Engineer: Which surface of the target does this minibinder cover?

Analyst: An exposed strand and the neighbouring helices of the addiction module toxin RelE from Roseateles. All structures and outcomes here are computed predictions, not measurements.

Engineer: The target sequence is MSAQRSLEWSPRALAVYDRFIDELSTANPIAAEEFNDEVFERLSMVLTFPNLYRESSRVAGVREMVVRPNYFIVYRLTRTKVRILNFEHTRRNWPKPPRPSTVRRRK

The 70-residue binder starts as QRRRRRRFFVERGDDGNLYVYDEDGELLLTFSPNGSVTITPKGLLAARLSWAPFRRIYRAWARFFFYARR

This is the structural model for those sequences.
């Protein structure tokens, strides 16, 4: 296989995901383990097949990976990385009103 | 549930990064000072089996940097 991209968690996305898994693990350790396995399995598939998920119709330049009906991961591809930008509840408020630095990307 | 039997090694760099290697010396994860984490393809396989060991490292590392900031 040609050189695979590395996975990069942004600080925000990782903090949100870590807190979610910790809370889930407190309530149901087995469910947390299964959720984590599913997330990283799908991320492994993205590293192998970068175009597996289509671009978001809601925010330009990013892709959405649904994890269970309740959650999705927002990520962007670069030449060398899959960059995880957000971990979100399947939701009503995404994309949220723009923050100055998170919505606008350089061209 | 069966667990990975492999151990990993952690090395702190002068650049502020924390490097996590498997027992064969291959890089799995890099924790950067800005809070981001890079995971290699081999690291992703390990994280898929269990994120918990890496989460413990992440939390210890994050507290170190937050505490050291003044």
């Amino acid at each position: 296989m040609s050189a695979q991209r590395s996975l990069e968690w942004s600080p925000r996305a990782l903090a949100v995901y870590d807190r979610f898994i910790d809370e889930l693990s407190t309530a149901n350790p087995i469910a947390a383990e299964e959720f984590n396995d599913e997330v990283f399995e799908r991320l492994s598939m993205v590293l192998t097949f970068p175009n597996l998920y289509r671009e978001s119709s809601r925010v330009a330049g990013v892709r959405e990976m649904v994890v269970r009906p309740n959650y999705f991961i927002v990520y962007r591809l670069t030449r060398t990385k899959v960059r995880i930008l957000n971990f979100e509840h399947t939701r009503r408020n995404w994309p949220k009103p723009p923050r100055p630095s998170t919505v606008r990307r350089r061209k | 549930q069966r667990r990975r039997r492999r151990r990993f090694f952690v090395e702190r760099g002068d650049d502020g990064n924390l490097y996590v290697y498997d027992e064969d010396g291959e890089l799995l994860l890099t924790f950067s000072p800005n809070g981001s984490v890079t995971i290699t393809p081999k690291g992703l396989l390990a994280a898929r089996l269990s994120w918990a060991p890496f989460r413990r490292i992440y939390r210890a590392w994050a507290r170190f940097f937050f505490y050291a900031r003044r």

How do they fit together?

Analyst: Binder Val37 and Ile39 form backbone hydrogen bonds with target Trp9 and Leu7. In the binder's first helix, Leu44, Ala47 and Arg48 gather around target Phe40. Its second helix sets Tyr58 against target Leu14 and brings Arg55 and Arg59 to the acidic patch of target Asp18 and Asp22.

Engineer: Is leucine in place of Ile39 predicted to make the binder stickier?

Analyst: Yes, stickier in the model, and this mutant becomes the incumbent, the design that further mutations build on. Either strand residue touches target Leu7 and bonds to its backbone. Elsewhere, binder Arg48 gains a backbone hydrogen bond to target Asn36, while binder Trp51 leaves target Asn36 and Phe40. Moving the side chain's branch point may let the interface settle differently.

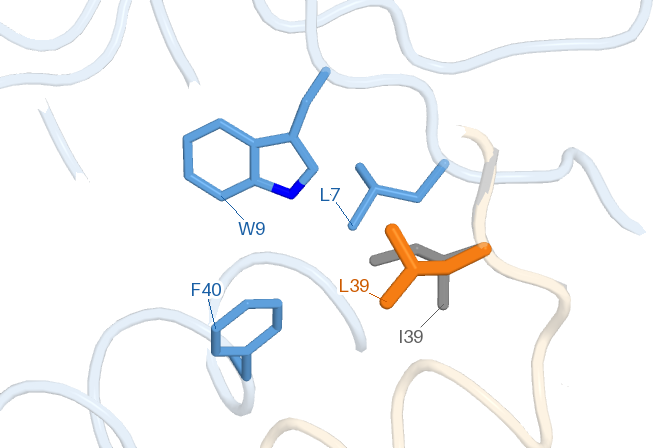
Leucine (orange) in place of Ile39 (gray), with target Leu7, Trp9 and Phe40 (blue). The close-ups each come from a single predicted structure, whose polar contacts are dashed; a bond that most other predictions lack is treated as absent in the text.

Engineer: How does tyrosine in place of Arg55 alter recognition of the target?

Analyst: Predicted recognition worsens sharply. In the incumbent, this second-helix arginine lies against target Asp18 and Asp22, forming a salt bridge with Asp18. The mutant cannot be placed reliably, so I can only infer that a neutral ring suits this acidic patch poorly.

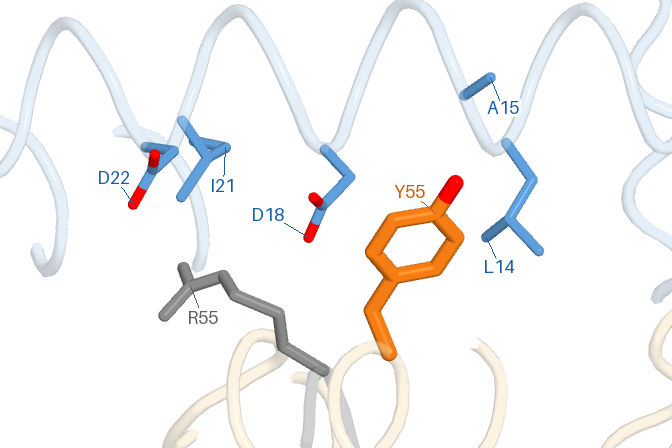
Tyrosine in place of Arg55, with target Asp18, Ile21 and Asp22.

Engineer: With tyrosine in place of Thr38, aspartate in place of Leu39 and tryptophan in place of Ala47, how does the binder compare?

Analyst: It is predicted to bind far worse than the incumbent. Thr38 only grazes the target strand, whereas Leu39 meets target Leu7 and Ala47 meets target Phe40. No dependable arrangement emerges for the mutant. Charge beside a hydrophobic residue or crowding by tryptophan could be responsible, but their effects are not separated.

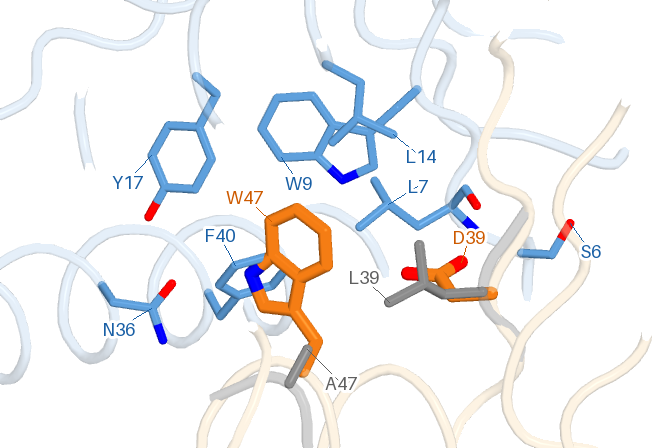
Tryptophan in place of Ala47 and aspartate in place of Leu39, overlaid on the earlier pose, with target Leu7, Trp9 and Phe40.

Engineer: Is predicted affinity enhanced by asparagine in place of Pro41, aspartate in place of Ser50 and asparagine in place of Arg55?

Analyst: No, it comes out diminished. Binder Asn41 gains a hydrogen bond to target Gln4, and Asp50, in a loop, has no steady partner. Asn55 offers target Asp18 a hydrogen bond instead of a salt bridge, and binder Leu44 loses target Phe40. The lost positive charge is a plausible cause, though not an isolated one.

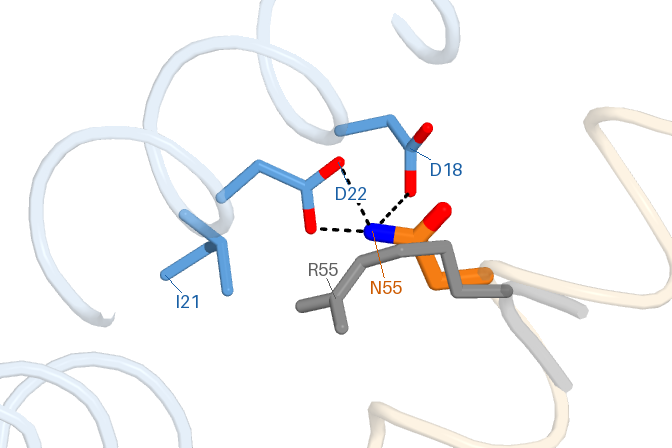
Asparagine in place of Arg55, with target Asp18, Ile21 and Asp22.

Engineer: Does lysine in place of Arg55 undermine what the incumbent does well?

Analyst: Yes, predicted binding suffers greatly. Lysine still touches target Asp18, but the salt bridge moves to target Asp22, and binder Arg48 loses its backbone bond to target Asn36. Charge alone seems insufficient; arginine's broad, flat tip may span the two acids better.

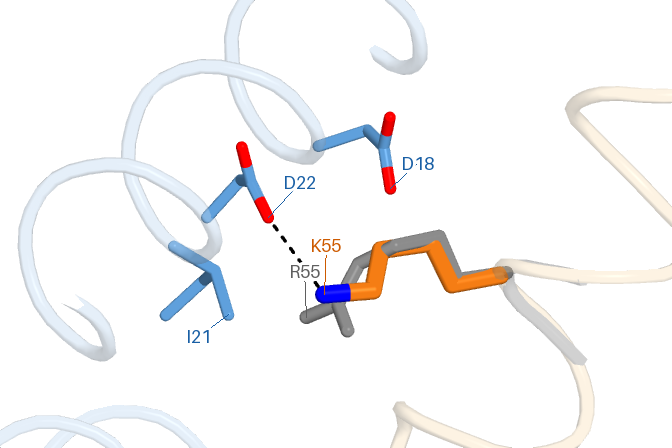
Lysine in place of Arg55, with target Asp18, Ile21 and Asp22.

Engineer: Does methionine in place of Ala47 make the modelled binder stickier?

Analyst: No, it is predicted to be less sticky. Both residues rest on target Phe40 and make a backbone hydrogen bond to target Asn36, but neighbouring binder Arg48 loses its own bond to Asn36. The longer side chain may nudge the first helix out of position.

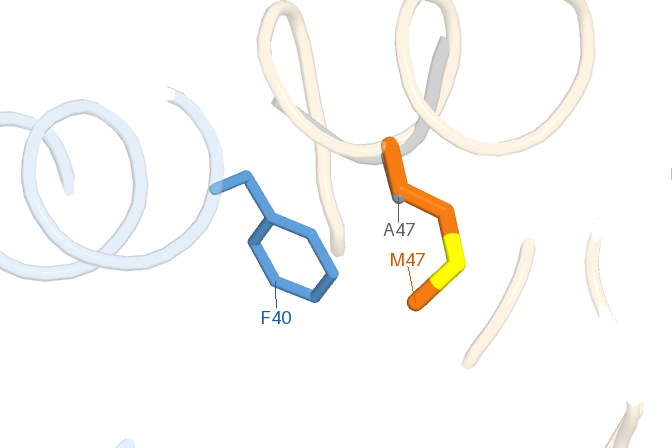
Methionine in place of Ala47, with target Phe40.

Engineer: What does valine in place of Leu44 do to recognition?

Analyst: Predicted recognition improves, making this mutant the incumbent. Valine keeps target Leu7, Phe40, Ser44 and Leu47, giving up Leu43. Binder Pro41 now reaches target Leu47 and binder Trp51 regains target Phe40, although Arg48 and Arg55 on the binder lose some contact. A shorter hydrophobic side chain may seat the helix more snugly.

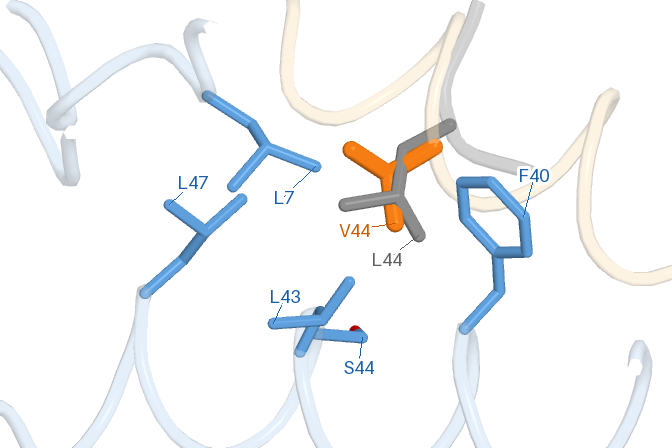
Valine in place of Leu44, with target Leu7, Phe40, Leu43, Ser44 and Leu47.

Engineer: How does the binder compare with the incumbent given leucine in place of Pro41?

Analyst: It is expected to bind comparably, so proline stays. At this first-helix position, leucine keeps target Gln4 and Leu47 and adds target Ser44, with no evident benefit.

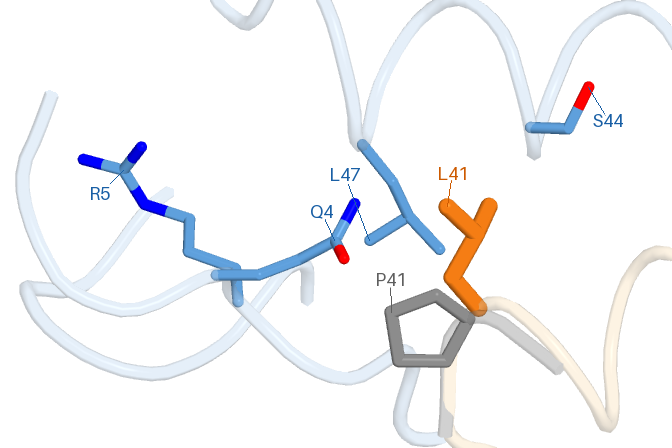
Leucine in place of Pro41, with target Gln4, Ser44 and Leu47.

Engineer: Does the mutant with lysine in place of Ser36 show enhanced predicted affinity?

Analyst: No, it is comparable, and serine stays. Lysine still touches target Glu8 from the binder's strand, but loses serine's hydrogen bond to it and the contact with target Pro11. It also approaches the like charge of target Arg83. The position apparently tolerates these drawbacks.

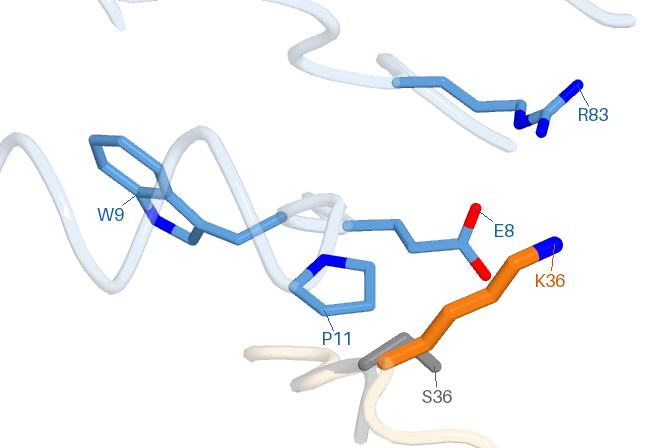
Lysine in place of Ser36, with target Glu8, Pro11 and Arg83.

Engineer: Do lysine in place of Arg3, alanine in place of Val37 and leucine in place of Phe65 undermine the incumbent's strengths?

Analyst: No, they are predicted to build on them, and all three carry forward. Binder positions 3 and 65 have no lasting target contact before or after. Ala37 keeps the backbone bond to target Trp9 but loses target Leu14, and binder Leu39 retains only its backbone bond to target Leu7. Meanwhile, binder Ser36 gains target Ser10 and binder Arg55 regains target Asp22. These contacts do not clearly explain the gain, and no single mutation can take the credit.

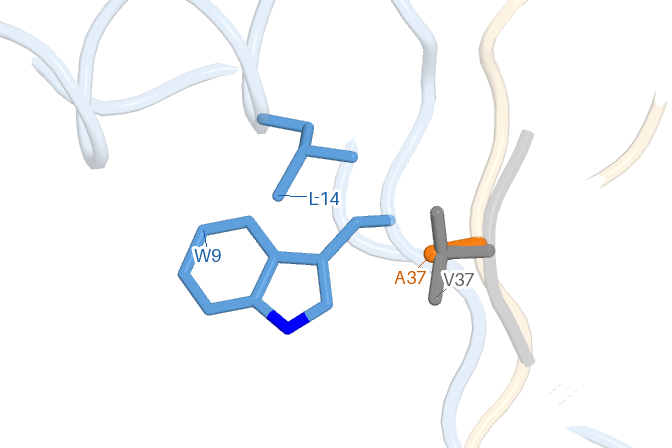
Alanine in place of Val37, with target Trp9 and Leu14.

Engineer: Is the modelled binder stickier with phenylalanine in place of Leu39, alanine in place of Trp51 and isoleucine in place of Ala62?

Analyst: No, about equally sticky by prediction, so the incumbent stands. Phe39 adds packing against target Leu7, Trp9 and Phe40. Ala51 gives up tryptophan's contacts with target Leu14 and Phe40 and its hydrogen bond to target Asp18, while position 62 stays off the interface. Gains and losses may cancel.

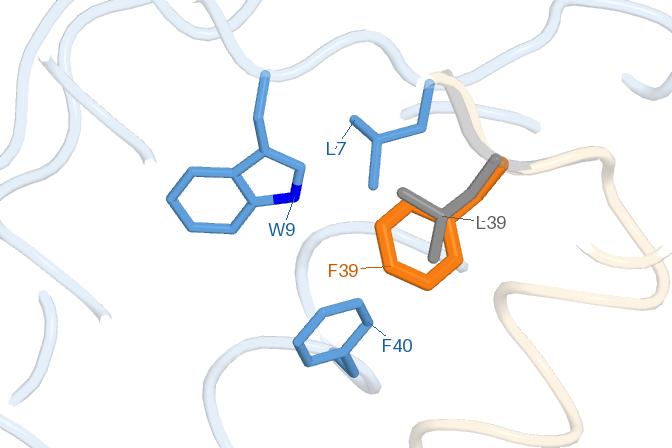
Phenylalanine in place of Leu39, with target Leu7, Trp9 and Phe40.

Engineer: How does recognition respond to glutamate in place of Tyr58?

Analyst: It worsens greatly in the prediction. Tyrosine lies against target Leu14 and Asp18, whereas glutamate finds no stable contact. The mutation probably both removes useful packing and brings negative charge toward an acidic surface.

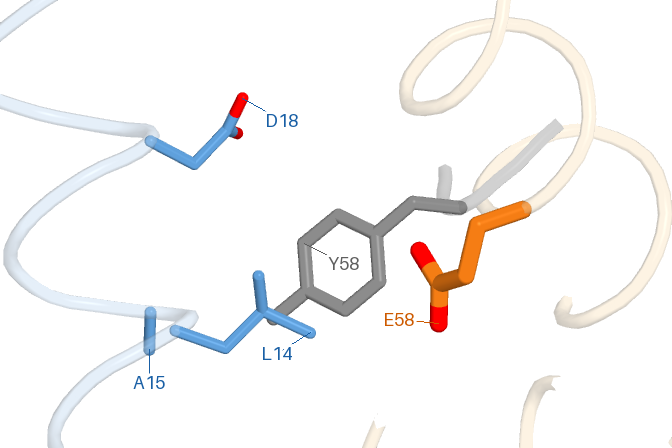
Glutamate in place of Tyr58, with target Leu14, Ala15 and Asp18.

Engineer: With asparagine in place of Val44, how does the binder fare?

Analyst: It is predicted to bind worse than the incumbent. Valine touches target Leu7, Ser44 and Leu47, while asparagine keeps only Leu7. A polar amide seems a poor match for this largely hydrophobic patch, despite its similar size.

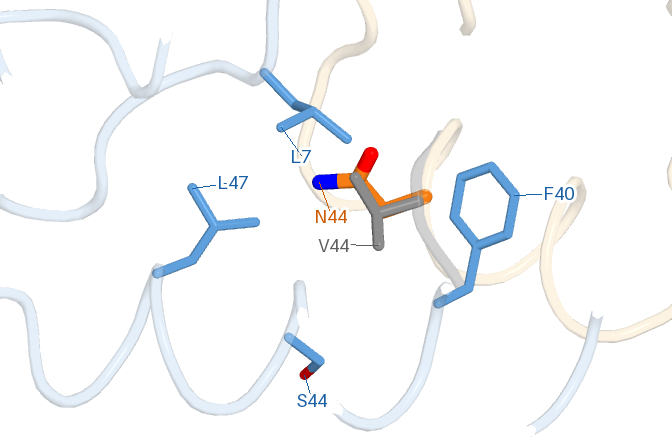
Asparagine in place of Val44, with target Leu7, Phe40, Ser44 and Leu47.

Engineer: Does glutamate in place of Ala47 enhance computed affinity?

Analyst: No, it is greatly diminished. Alanine sits against target Phe40 with a backbone bond to target Asn36, and the mutant has no trustworthy placement. Taken with the methionine result, this suggests limited room, with charge beside the ring a possible further cost.

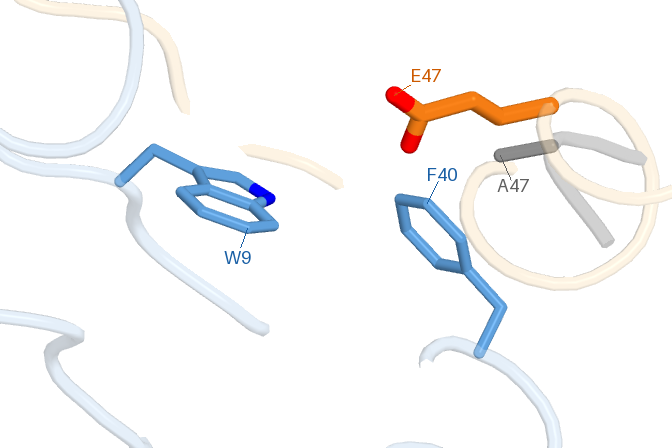
Glutamate in place of Ala47, overlaid on the earlier pose, with target Trp9 and Phe40.

Engineer: Is the incumbent undermined by phenylalanine in place of Ser36, lysine in place of Thr38 and glutamine in place of Val44?

Analyst: Yes, severely, according to the prediction. Along the strand, Phe36 adds target Glu8 and Arg83, and Lys38 settles against target Ser6. Gln44, however, loses target Ser44 and Leu47. That echoes asparagine at the same position, although the strand mutations may share the blame.

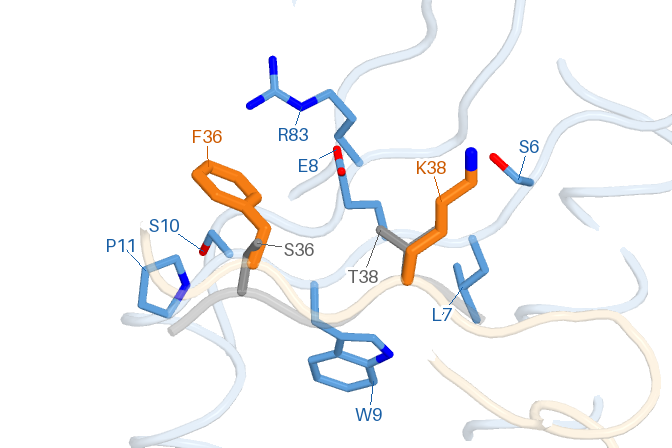
Phenylalanine in place of Ser36 and lysine in place of Thr38, with target Ser6, Glu8, Pro11 and Arg83.

Engineer: Do arginine in place of Gln1, leucine in place of Pro41 and lysine in place of Ala52 make the modelled binder stickier?

Analyst: No, it is predicted to be about as sticky, and none is kept. Binder positions 1 and 52 make no steady target contact either way. Leu41 rests against target Gln4, Ser44 and Leu47, where proline only brushes the surface, again without a clear advantage.

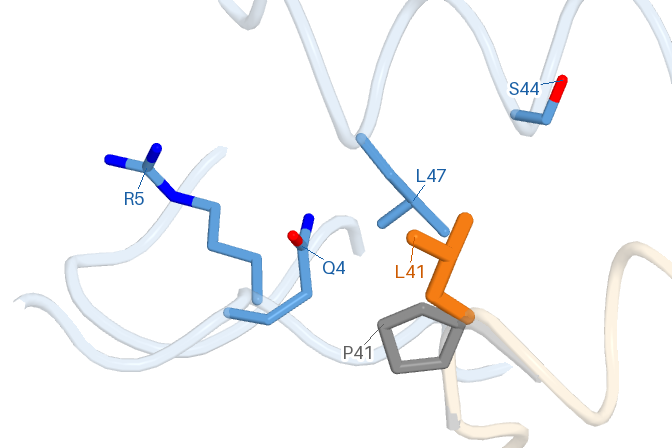
Leucine in place of Pro41, with target Gln4, Arg5, Ser44 and Leu47.

Engineer: Which design comes out best overall?

Analyst: The one with lysine in place of Arg3, alanine in place of Val37, leucine in place of Ile39, valine in place of Leu44 and leucine in place of Phe65. It is predicted to bind far better than the starting design, with a confidently modelled interface.

Its sequence is QRKRRRRFFVERGDDGNLYVYDEDGELLLTFSPNGSATLTPKGVLAARLSWAPFRRIYRAWARFLFYARR

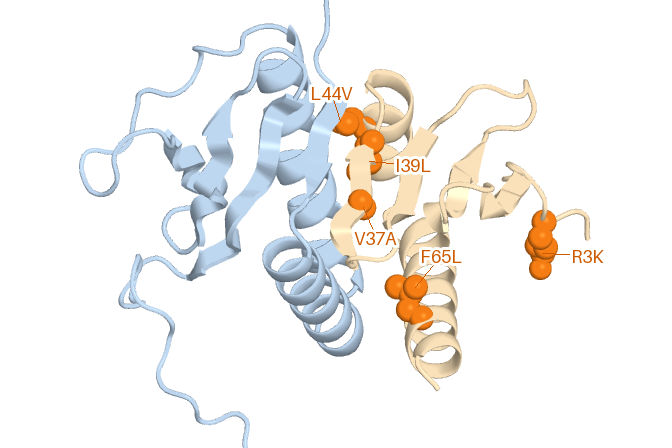
The final complex, with the target pale blue, the binder pale orange and the side chains that differ from the start as orange spheres.

Engineer: What does this target want from a binder?

Analyst: The predictions favor a strand that pairs with target Trp9 and Leu7 through the backbone of binder positions 37 and 39. Alanine suffices at 37, and leucine does better than isoleucine at 39.

In the first helix, they favor compact, nonpolar side chains: valine at 44 against target Leu7 and Leu47, and alanine at 47 against target Phe40. Binder Arg48 forms salt bridges with target Asp37 and Glu41, though no mutant tests it.

In the second helix, they favor arginine specifically at 55, facing target Asp18 and Asp22, and tyrosine at 58 against target Leu14. Binder Trp51 also sits in the interface, but its loss is tolerated in a mutant that includes Phe39.

Extra contact at binder position 41 brings no predicted gain. The choices to avoid, by these predictions, are polar amides at 44, long or charged side chains at 47, glutamate at 58 and replacing Arg55, even with lysine.